Scientist: A phenylalanine sits on a strand of this Legionella C-type lysozyme inhibitor domain-containing protein, in a site mixing oily and charged side chains. How does our nanobody meet it?

The target is: MKKIIILLLISSGCFADGYPNNITGLYKCKGSEIDTGLVFFCKMNIKKTQATYDVITKCNDGTFYLGTGIYDVVKHNLSLIFMNPKNKEETGVAMVDIKEDGTMTSVWTHLNKTTLGHMNCGKSFIAG

The starting nanobody is: EVQLVESGGGLVQAGGSLRLSCVASGITIEDSNIAWYRQPPGNERDWVATIFRDFTEYADSVKGRFTVSRDNAKNTLYLQMNSLEPEDTATYYCWDAASDIWGQGTLVTVSS

Modelled complex:
């Protein structure tokens, strides 16, 4: 006689209020700088660690940023610090709002800068 | 306290290879954003390579010739430098982003 143990896996939290509880994924982003009017395109790779998120951004001009973020699942925002290892003076912060469909809008700036940039991101189904 | 100690520098002919090491204490290499920089004689420090988690990236001038890797058991970062050119002559430093600590550097001289 065989014992069958059925392990019921319950997915939790993802649909409680219609917003994502985990923002891990690949994103295609369009950004702009207010003071220059420059428009640029980047890809973001977001990965949950333990209590934080790793956020790696690569832009079409070859620039990249390494960041750490704290995602508030109640307020649906990500507080992000980021830096460019090629030029450490390009260290900055972003306030990222996550929408119900998982798209993102953000404002960002660099250390000691007095102007803002914007970025809008949608989830990508293409790895990398 | 965070300490980084580079080694493996020396004199090498153009076309040769060297492997640099950066031994860390006070941090865990596996969890750290670490970079290699180099300072050519009389010039500013230039970024060479970054490793963080599974992410690696290289300066265009070294891409395809240099490889960064780590040995987590030894808490050590490596820079494998192949096809060396005289323009690669510099003091090489490792840098921990979180602590902003630099090693003392190791000199690489590439003769033509």
């Amino acid at each position: 006689m065989k014992k069958i143990i059925i392990l019921l896996l319950i997915s939790s939290g993802c649909f409680a209020d219609g917003y994502p509880n985990n923002i891990t994924g690949l994103y295609k982003c369009k950004g702009s700088e207010i003071d220059t009017g420059l428009v640029f395109f980047c890809k973001m790779n977001i990965k949950k660690t333990q209590a934080t998120y790793d956020v790696i951004t690569k832009c079409n001009d070859g620039t990249f940023y390494l960041g750490t973020g704290i995602y508030d699942v109640v307020k649906h925002n990500l507080s992000l610090i980021f830096m460019n290892p090629k030029n450490k003076e390009e260290t900055g912060v972003a306030m990222v709002d996550i929408k119900e469909d998982g798209t993102m809008t953000s404002v960002w700036t660099h250390l000691n800068k007095t102007t803002l940039g914007h970025m809008n991101c949608g989830k990508s189904f293409i790895a990398g | 306290e965070v300490q980084l100690v580079e080694s493996g520098g020396g004199l090498v002919q153009a076309g040769g290879s060297l492997r640099l090491s950066c031994v860390a204490s006070g941090i865990t290499i596996e969890d750290s954003n670490i970079a290699w920089y180099r300072q050519p004689p009389g010039n500013e420090r230039d970024w060479v390579a970054t490793i963080f988690r599974d992410f690696t990236e290289y300066a265009d001038s070294v891409k395809g010739r240099f490889t960064v890797s780590r040995d987590n058991a030894k808490n050590t970062l490596y820079l494998q430098m192949n096809s060396l050119e005289p323009e690669d002559t510099a003091t090489y430093y490792c840098w921990d982003a979180a602590s902003d600590i630099w090693g003392q550097g190791t000199l690489v001289t590439v003769s033509s």

Colleague: All structures and binding effects here are a model's best guesses, not measurements. Numbering is sequential along each chain, with no antibody scheme.

That phenylalanine is the target's Phe64, touched by the binder's framework Trp47 and CDR2 residues Thr50, Phe55 and Glu57. The binder's Arg53, Glu57 and Asp100 form salt bridges with the target's Asp54, Lys58 and Lys88, respectively. Framework Tyr37 hydrogen-bonds to the backbone of the target's loop residue Pro85. Each step edits the incumbent, the best binder so far.

Scientist: What do Phe52→Trp and Arg53→Ala in CDR2 do, with Trp95→Tyr in CDR3?

Colleague: Predicted binding is far weaker, with no reliable placement. Alanine cannot keep Arg53's salt bridge to the target's Asp54, a plausible cost, though both aromatic edits also alter contacting residues.

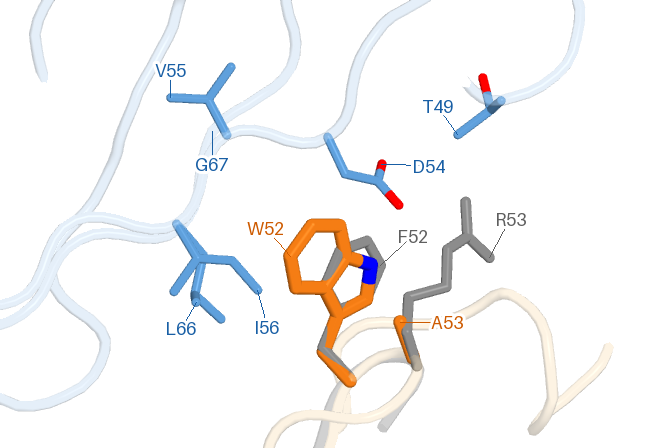
Phe52→Trp and Arg53→Ala overlaid on the incumbent's pose near the target's Asp54, Ile56 and Leu66, with old side chains gray, new ones orange and target residues blue. Each close-up shows one of several predicted models, with close polar atoms joined by dashes; the text goes by what most predictions agree on, which may be fewer bonds.

Scientist: And Arg53→His with Glu57→Phe?

Colleague: That scores far below the incumbent, and the model cannot settle on a complex. Mostly uncharged histidine and nonpolar phenylalanine presumably forfeit the salt bridges to the target's Asp54 and Lys58.

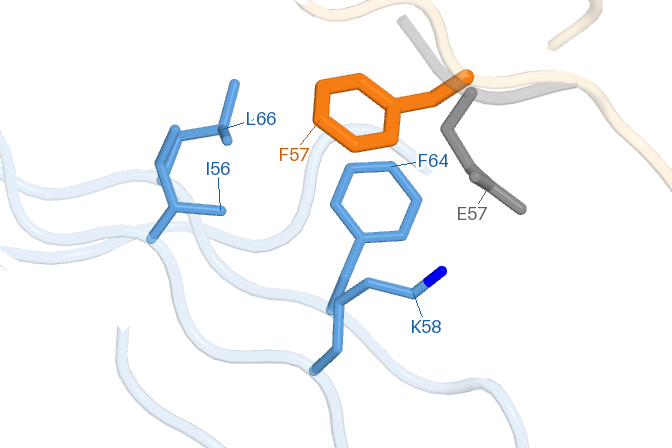
Glu57→Phe overlaid on the incumbent's pose near the target's Lys58 and Phe64.

Scientist: How about Phe52→Trp with Trp95→His?

Colleague: This is a better predicted binder and becomes the incumbent. Trp52 keeps phenylalanine's contacts with the target's Asp54 and Leu66 and adds Ile56, so the broader ring may cover the strands better. His95 still meets the target's Lys88 but gives up Met83. Neither edit can take sole credit, but Trp52 now looks an unlikely culprit in the first step.

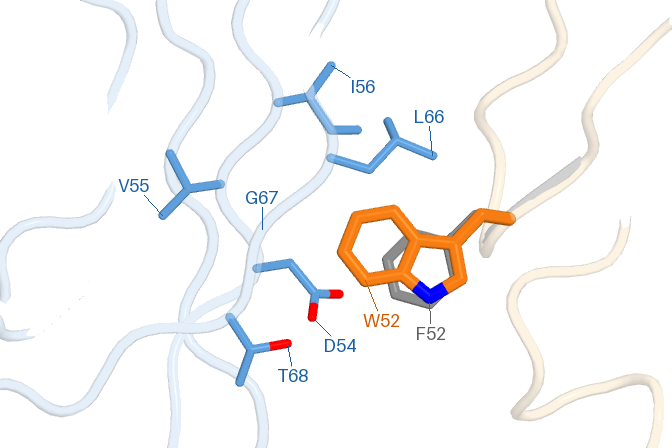
Phe52→Trp beside the target's Asp54, Ile56 and Leu66.

Scientist: What about Asn33→Ser in CDR1, Arg53→Lys and the binder's own Asp54→Glu?

Colleague: The modelled interaction gets weaker. Lys53 keeps the salt bridge to the target's Asp54 but loses arginine's packing there. Ser33, like asparagine, only grazes the target. Glu54 gains a salt bridge to the target's Lys47, apparently too little compensation, and the binder's Tyr37 loses its hydrogen bond amid other shifts.

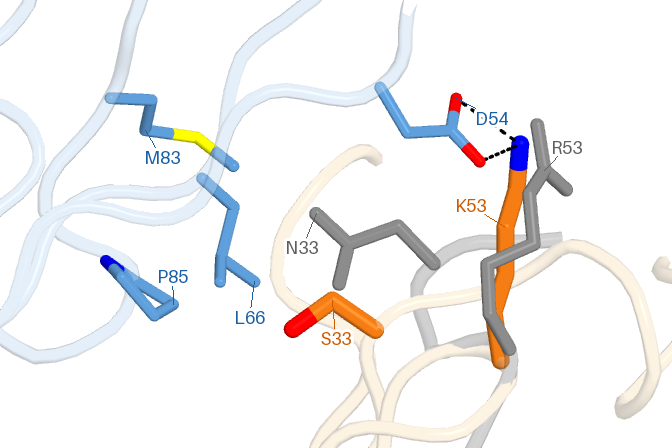
Arg53→Lys and Asn33→Ser with the target's Asp54, Leu66, Met83 and Pro85.

Scientist: Suppose we take Asn33→Ile and Asp100→Asn?

Colleague: The pair is predicted to be beneficial and is carried forward. Where asparagine brushed the surface, Ile33 rests against the target's Leu66 and Pro85, nonpolar partners that should suit it. Asp100 has no steady contact by this stage, whereas Asn100 hydrogen-bonds to the target's Lys88.

Elsewhere, the binder's Asp54 pairs with the target's Lys47, and Ala97 makes a backbone hydrogen bond to the target's Lys88, which His95 releases. The gain may be shared among these changes.

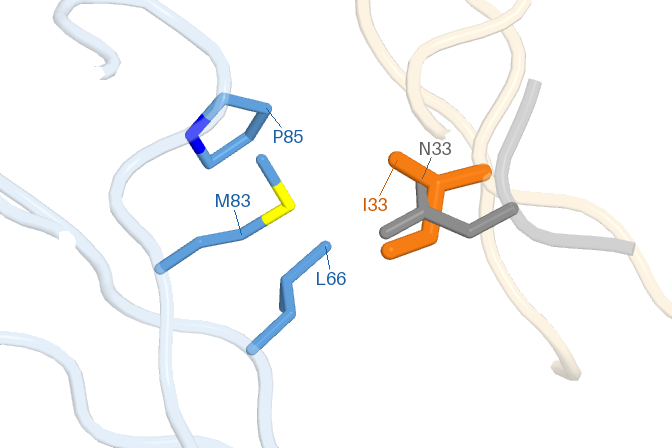
Asn33→Ile beside the target's Leu66, Met83 and Pro85.

Scientist: What happens with Thr50→Ile and Arg53→Tyr?

Colleague: The result is a much poorer predicted binder, with no trustworthy pose. Isoleucine might crowd the target's Phe64, where threonine fits, and tyrosine offers no positive charge to the target's Asp54.

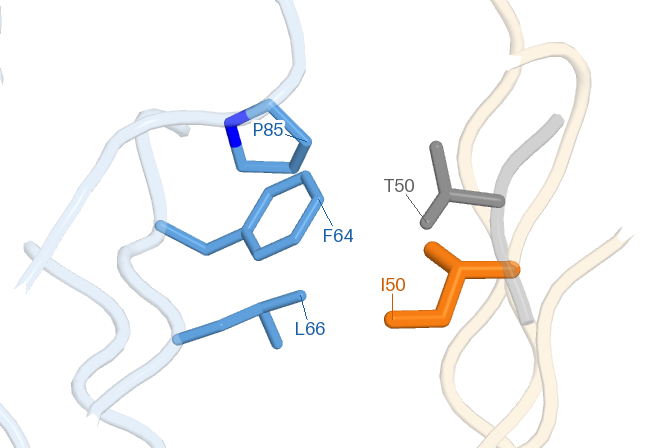
Thr50→Ile near the target's Phe64, Leu66 and Pro85.

Scientist: And Arg53→Lys, Glu57→Ser and Asn100→Ser?

Colleague: Predicted binding drops sharply, and the placement becomes uncertain. Lys53 still allowed a pose earlier, so suspicion shifts toward the serines. Ser57 lacks the charge to pair with the target's Lys58, and Ser100 may be too short to reach the target's Lys88.

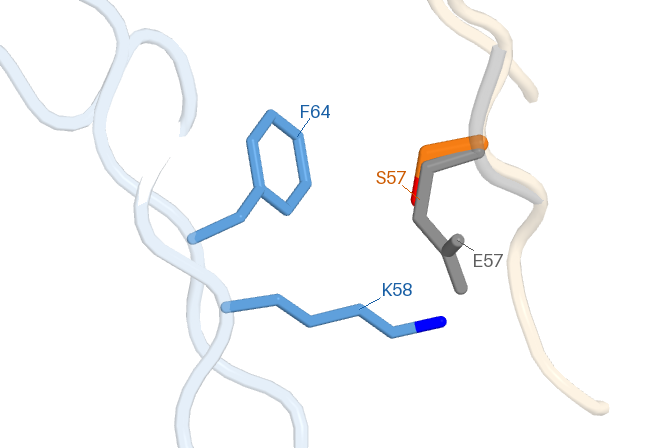
Glu57→Ser overlaid on the incumbent's pose near the target's Lys58 and Phe64.

Scientist: What about Phe55→Gln with Glu57→Arg?

Colleague: They are predicted to be strongly deleterious, leaving no dependable complex. Phe55 lies across the target's Ile56, Phe64 and Leu66, a hydrophobic patch that glutamine probably covers poorly. Arginine would also face the target's Lys58 with a like charge.

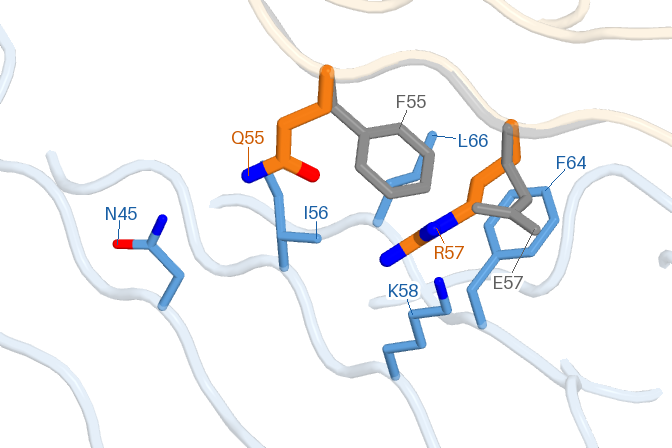
Phe55→Gln and Glu57→Arg overlaid on the incumbent's pose near the target's Ile56, Lys58, Phe64 and Leu66.

Scientist: How do Thr50→Ala and Arg53→Asn fare?

Colleague: They score far below the incumbent and cannot be placed with confidence. Alanine offers the target's Phe64 less surface, while asparagine is too short and uncharged to reproduce arginine's hold on the target's Asp54. Either could matter.

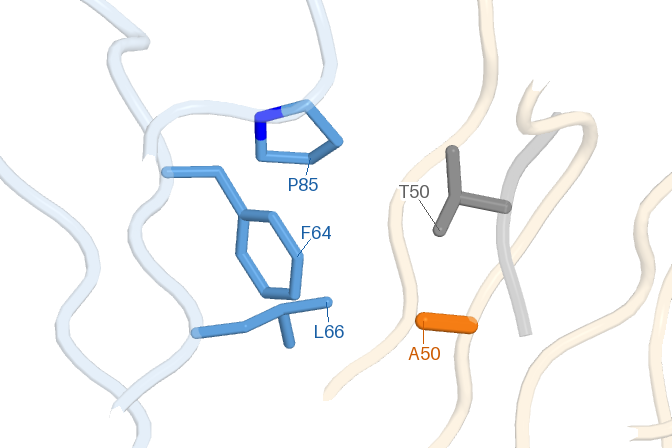
Thr50→Ala near the target's Phe64, Leu66 and Pro85.

Scientist: Take Asp31→Gly in CDR1, Ile33→Asn and Trp52→Tyr.

Colleague: The modelled interaction gets much weaker, and no clear pose emerges. Asp31 has no steady contact to lose, though glycine could loosen the loop. The other edits probably reduce the nonpolar cover that Ile33 and Trp52 give the target's Leu66 and its neighbours.

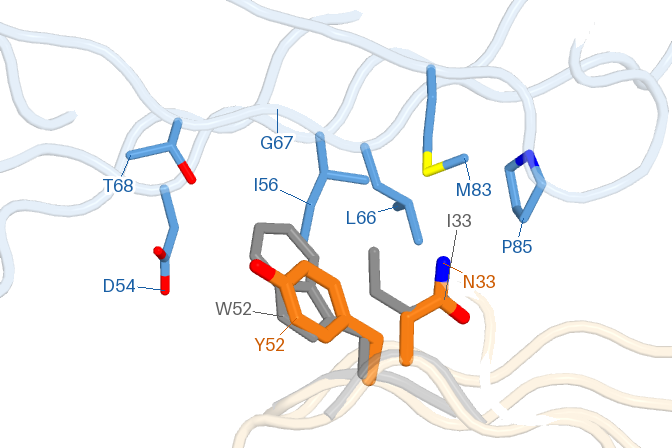
Trp52→Tyr and Ile33→Asn overlaid on the incumbent's pose near the target's Ile56, Leu66 and Pro85.

Scientist: What of Ile33→Phe with Trp52→Phe?

Colleague: Predicted binding is far weaker, without a credible complex. Phe52 works in the starting pose, although it misses the target's Ile56. That points tentatively to Phe33, whose ring may be too bulky beside the target's Leu66 and Pro85.

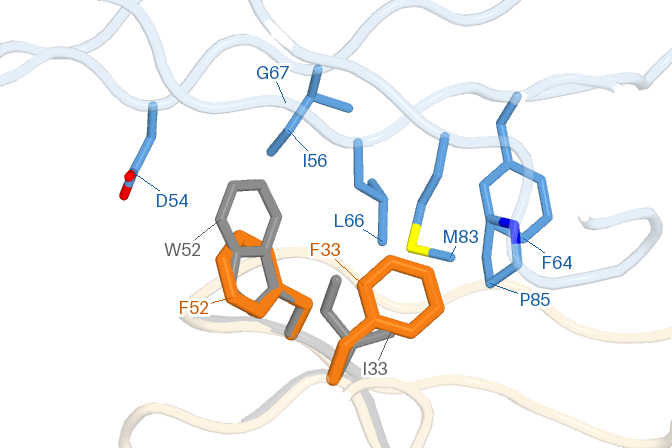
Ile33→Phe and Trp52→Phe overlaid on the incumbent's pose near the target's Ile56, Leu66 and Pro85.

Scientist: And Asp31→Thr, Ser32→Ala and Ile34→Met, all in CDR1?

Colleague: This variant scores above the incumbent and replaces it. None of these positions steadily touches the target, before or after, so their own contacts do not explain it. Neighbouring Ile33 now also reaches the target's Met83, suggesting that the edits help position the loop.

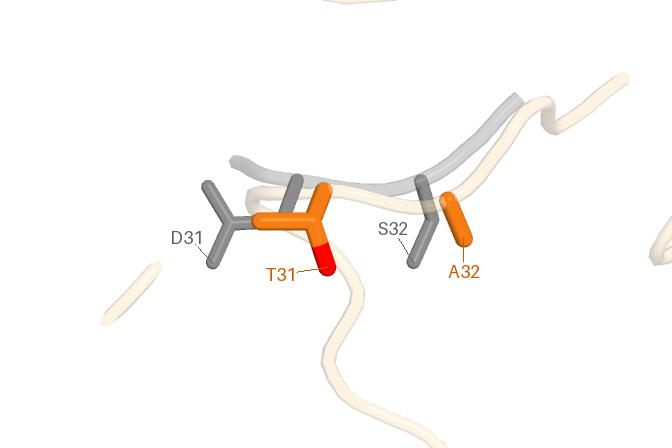
Asp31→Thr and Ser32→Ala, with no target residue close enough to be drawn.

Scientist: How about Ile33→Pro and Glu57→Ile?

Colleague: That makes a poorer predicted binder. Pro33 keeps the target's Leu66 and Met83 but loses Pro85. Ile57 lies against the target's Ile56, Lys58 and Phe64, without the salt bridge. The binder's Phe55 slides off the target's Phe64 and Leu66 toward Asn45, Lys47 and Asp54, and Tyr37's hydrogen bond disappears. The added nonpolar contact apparently cannot offset that disruption.

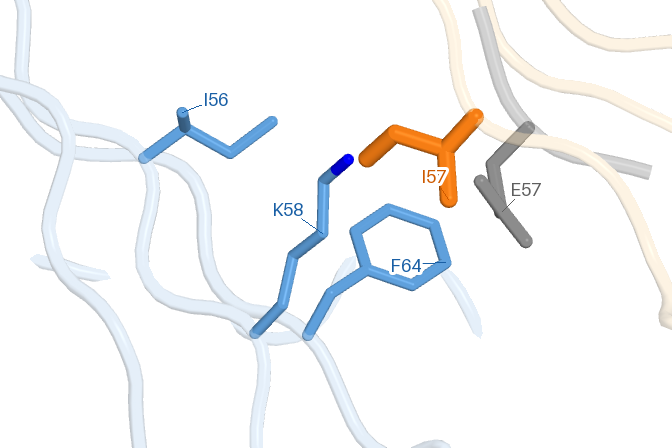
Glu57→Ile beside the target's Ile56, Lys58 and Phe64.

Scientist: What do Ile33→Phe, Phe55→Trp and Ala98→Val in CDR3 give?

Colleague: They give much weaker predicted binding and an unresolved placement. Phe33 is again a suspect, and tryptophan may overfill Phe55's seat among the target's Ile56, Lys58, Phe64 and Leu66. Ala98 makes no steady contact, so valine's role is unclear.

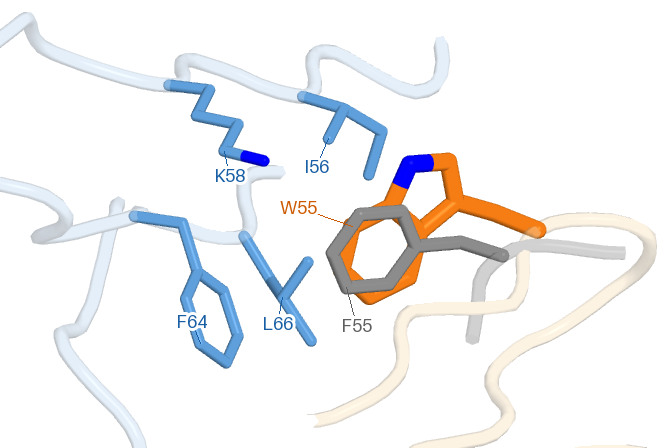
Phe55→Trp near the target's Ile56, Lys58, Phe64 and Leu66.

Scientist: And Thr50→Ser, Ala98→Val and Asn100→Lys?

Colleague: The combination is predicted to be highly deleterious, with no convincing pose. Serine removes a methyl group beside the target's Phe64. Asn100 by now rests against the target's Lys88, which another lysine could repel.

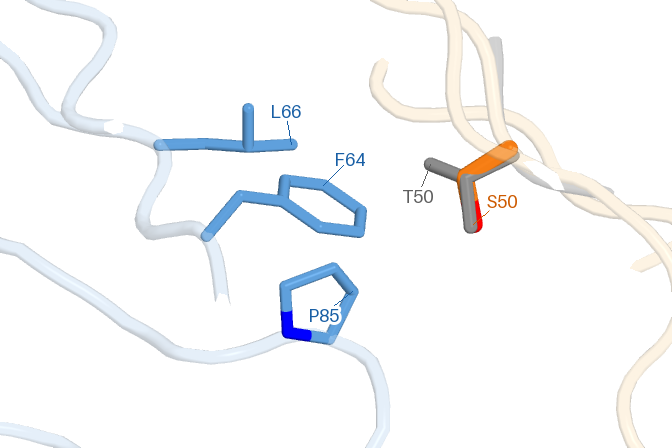
Thr50→Ser near the target's Phe64, Leu66 and Pro85.

Scientist: What about Phe55→Tyr, Glu57→Tyr and Asn100→Val?

Colleague: They score far below the incumbent, and the model finds no firm arrangement. Tyr55 brings a hydroxyl to a largely hydrophobic patch, Tyr57 cannot form the salt bridge to the target's Lys58, and Val100 offers no polar partner for the target's Lys88. Their shares cannot be separated.

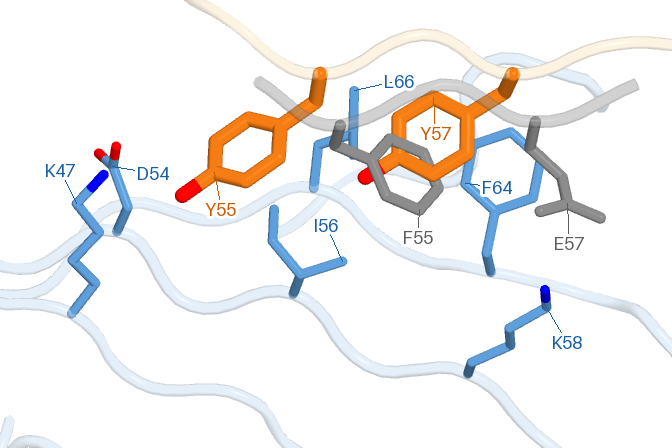
Phe55→Tyr and Glu57→Tyr near the target's Ile56, Lys58, Phe64 and Leu66.

Scientist: How do Ile33→Val and Thr50→Ser compare?

Colleague: The modelled interaction is much weaker. Yet Val33 still touches the target's Leu66, Met83 and Pro85, and Ser50 still meets the target's Phe64, so the contacts do not explain the drop. Each side chain loses a carbon, which perhaps loosens the fit.

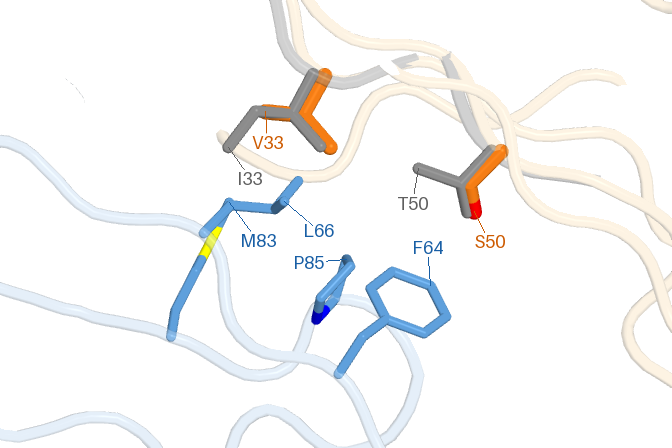
Ile33→Val and Thr50→Ser with the target's Phe64, Leu66, Met83 and Pro85.

Scientist: Which design comes out best overall?

Colleague: The one carrying Asp31→Thr, Ser32→Ala, Asn33→Ile, Ile34→Met, Phe52→Trp, Trp95→His and Asp100→Asn. It is a far better predicted binder than the start, with a confidently modelled interface.

Its sequence is: EVQLVESGGGLVQAGGSLRLSCVASGITIETAIMAWYRQPPGNERDWVATIWRDFTEYADSVKGRFTVSRDNAKNTLYLQMNSLEPEDTATYYCHDAASNIWGQGTLVTVSS

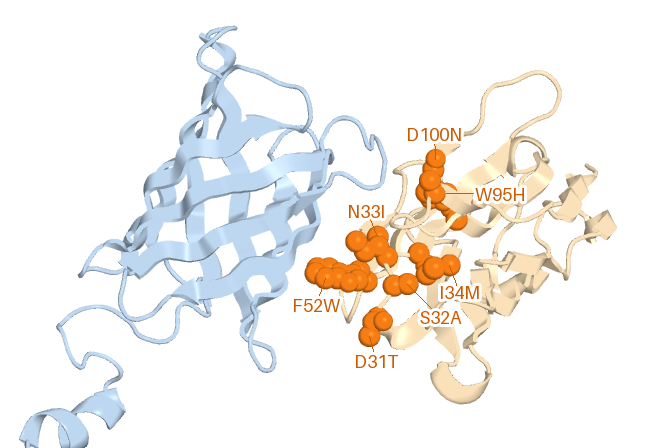
The final complex, with the target pale blue, the binder pale orange and side chains that differ from the start as orange spheres.

Scientist: So what does this target want from a binder?

Colleague: The predictions favor closely fitted nonpolar cover flanked by matching charges, although no edit is tested alone. The binder's Ile33 suits the target's Leu66, Met83 and Pro85. Trp52 and Phe55 supply aromatic surface over the target's Ile56 and Leu66, while Trp47, Thr50 and Phe55 surround the target's Phe64.

Around them, the predictions favor the binder's Arg53 against the target's Asp54, and the binder's acidic Asp54 and Glu57 against the target's Lys47 and Lys58, respectively. Neutral, polar Asn100 sits by the target's Lys88, and Tyr37 holds the backbone of the target's Pro85.

They disfavor combinations that replace Arg53 or Glu57, resize Thr50 or Ile33, shrink Trp52, alter Phe55, or put a positive charge opposite a target lysine. Here, even a conservative swap needs caution.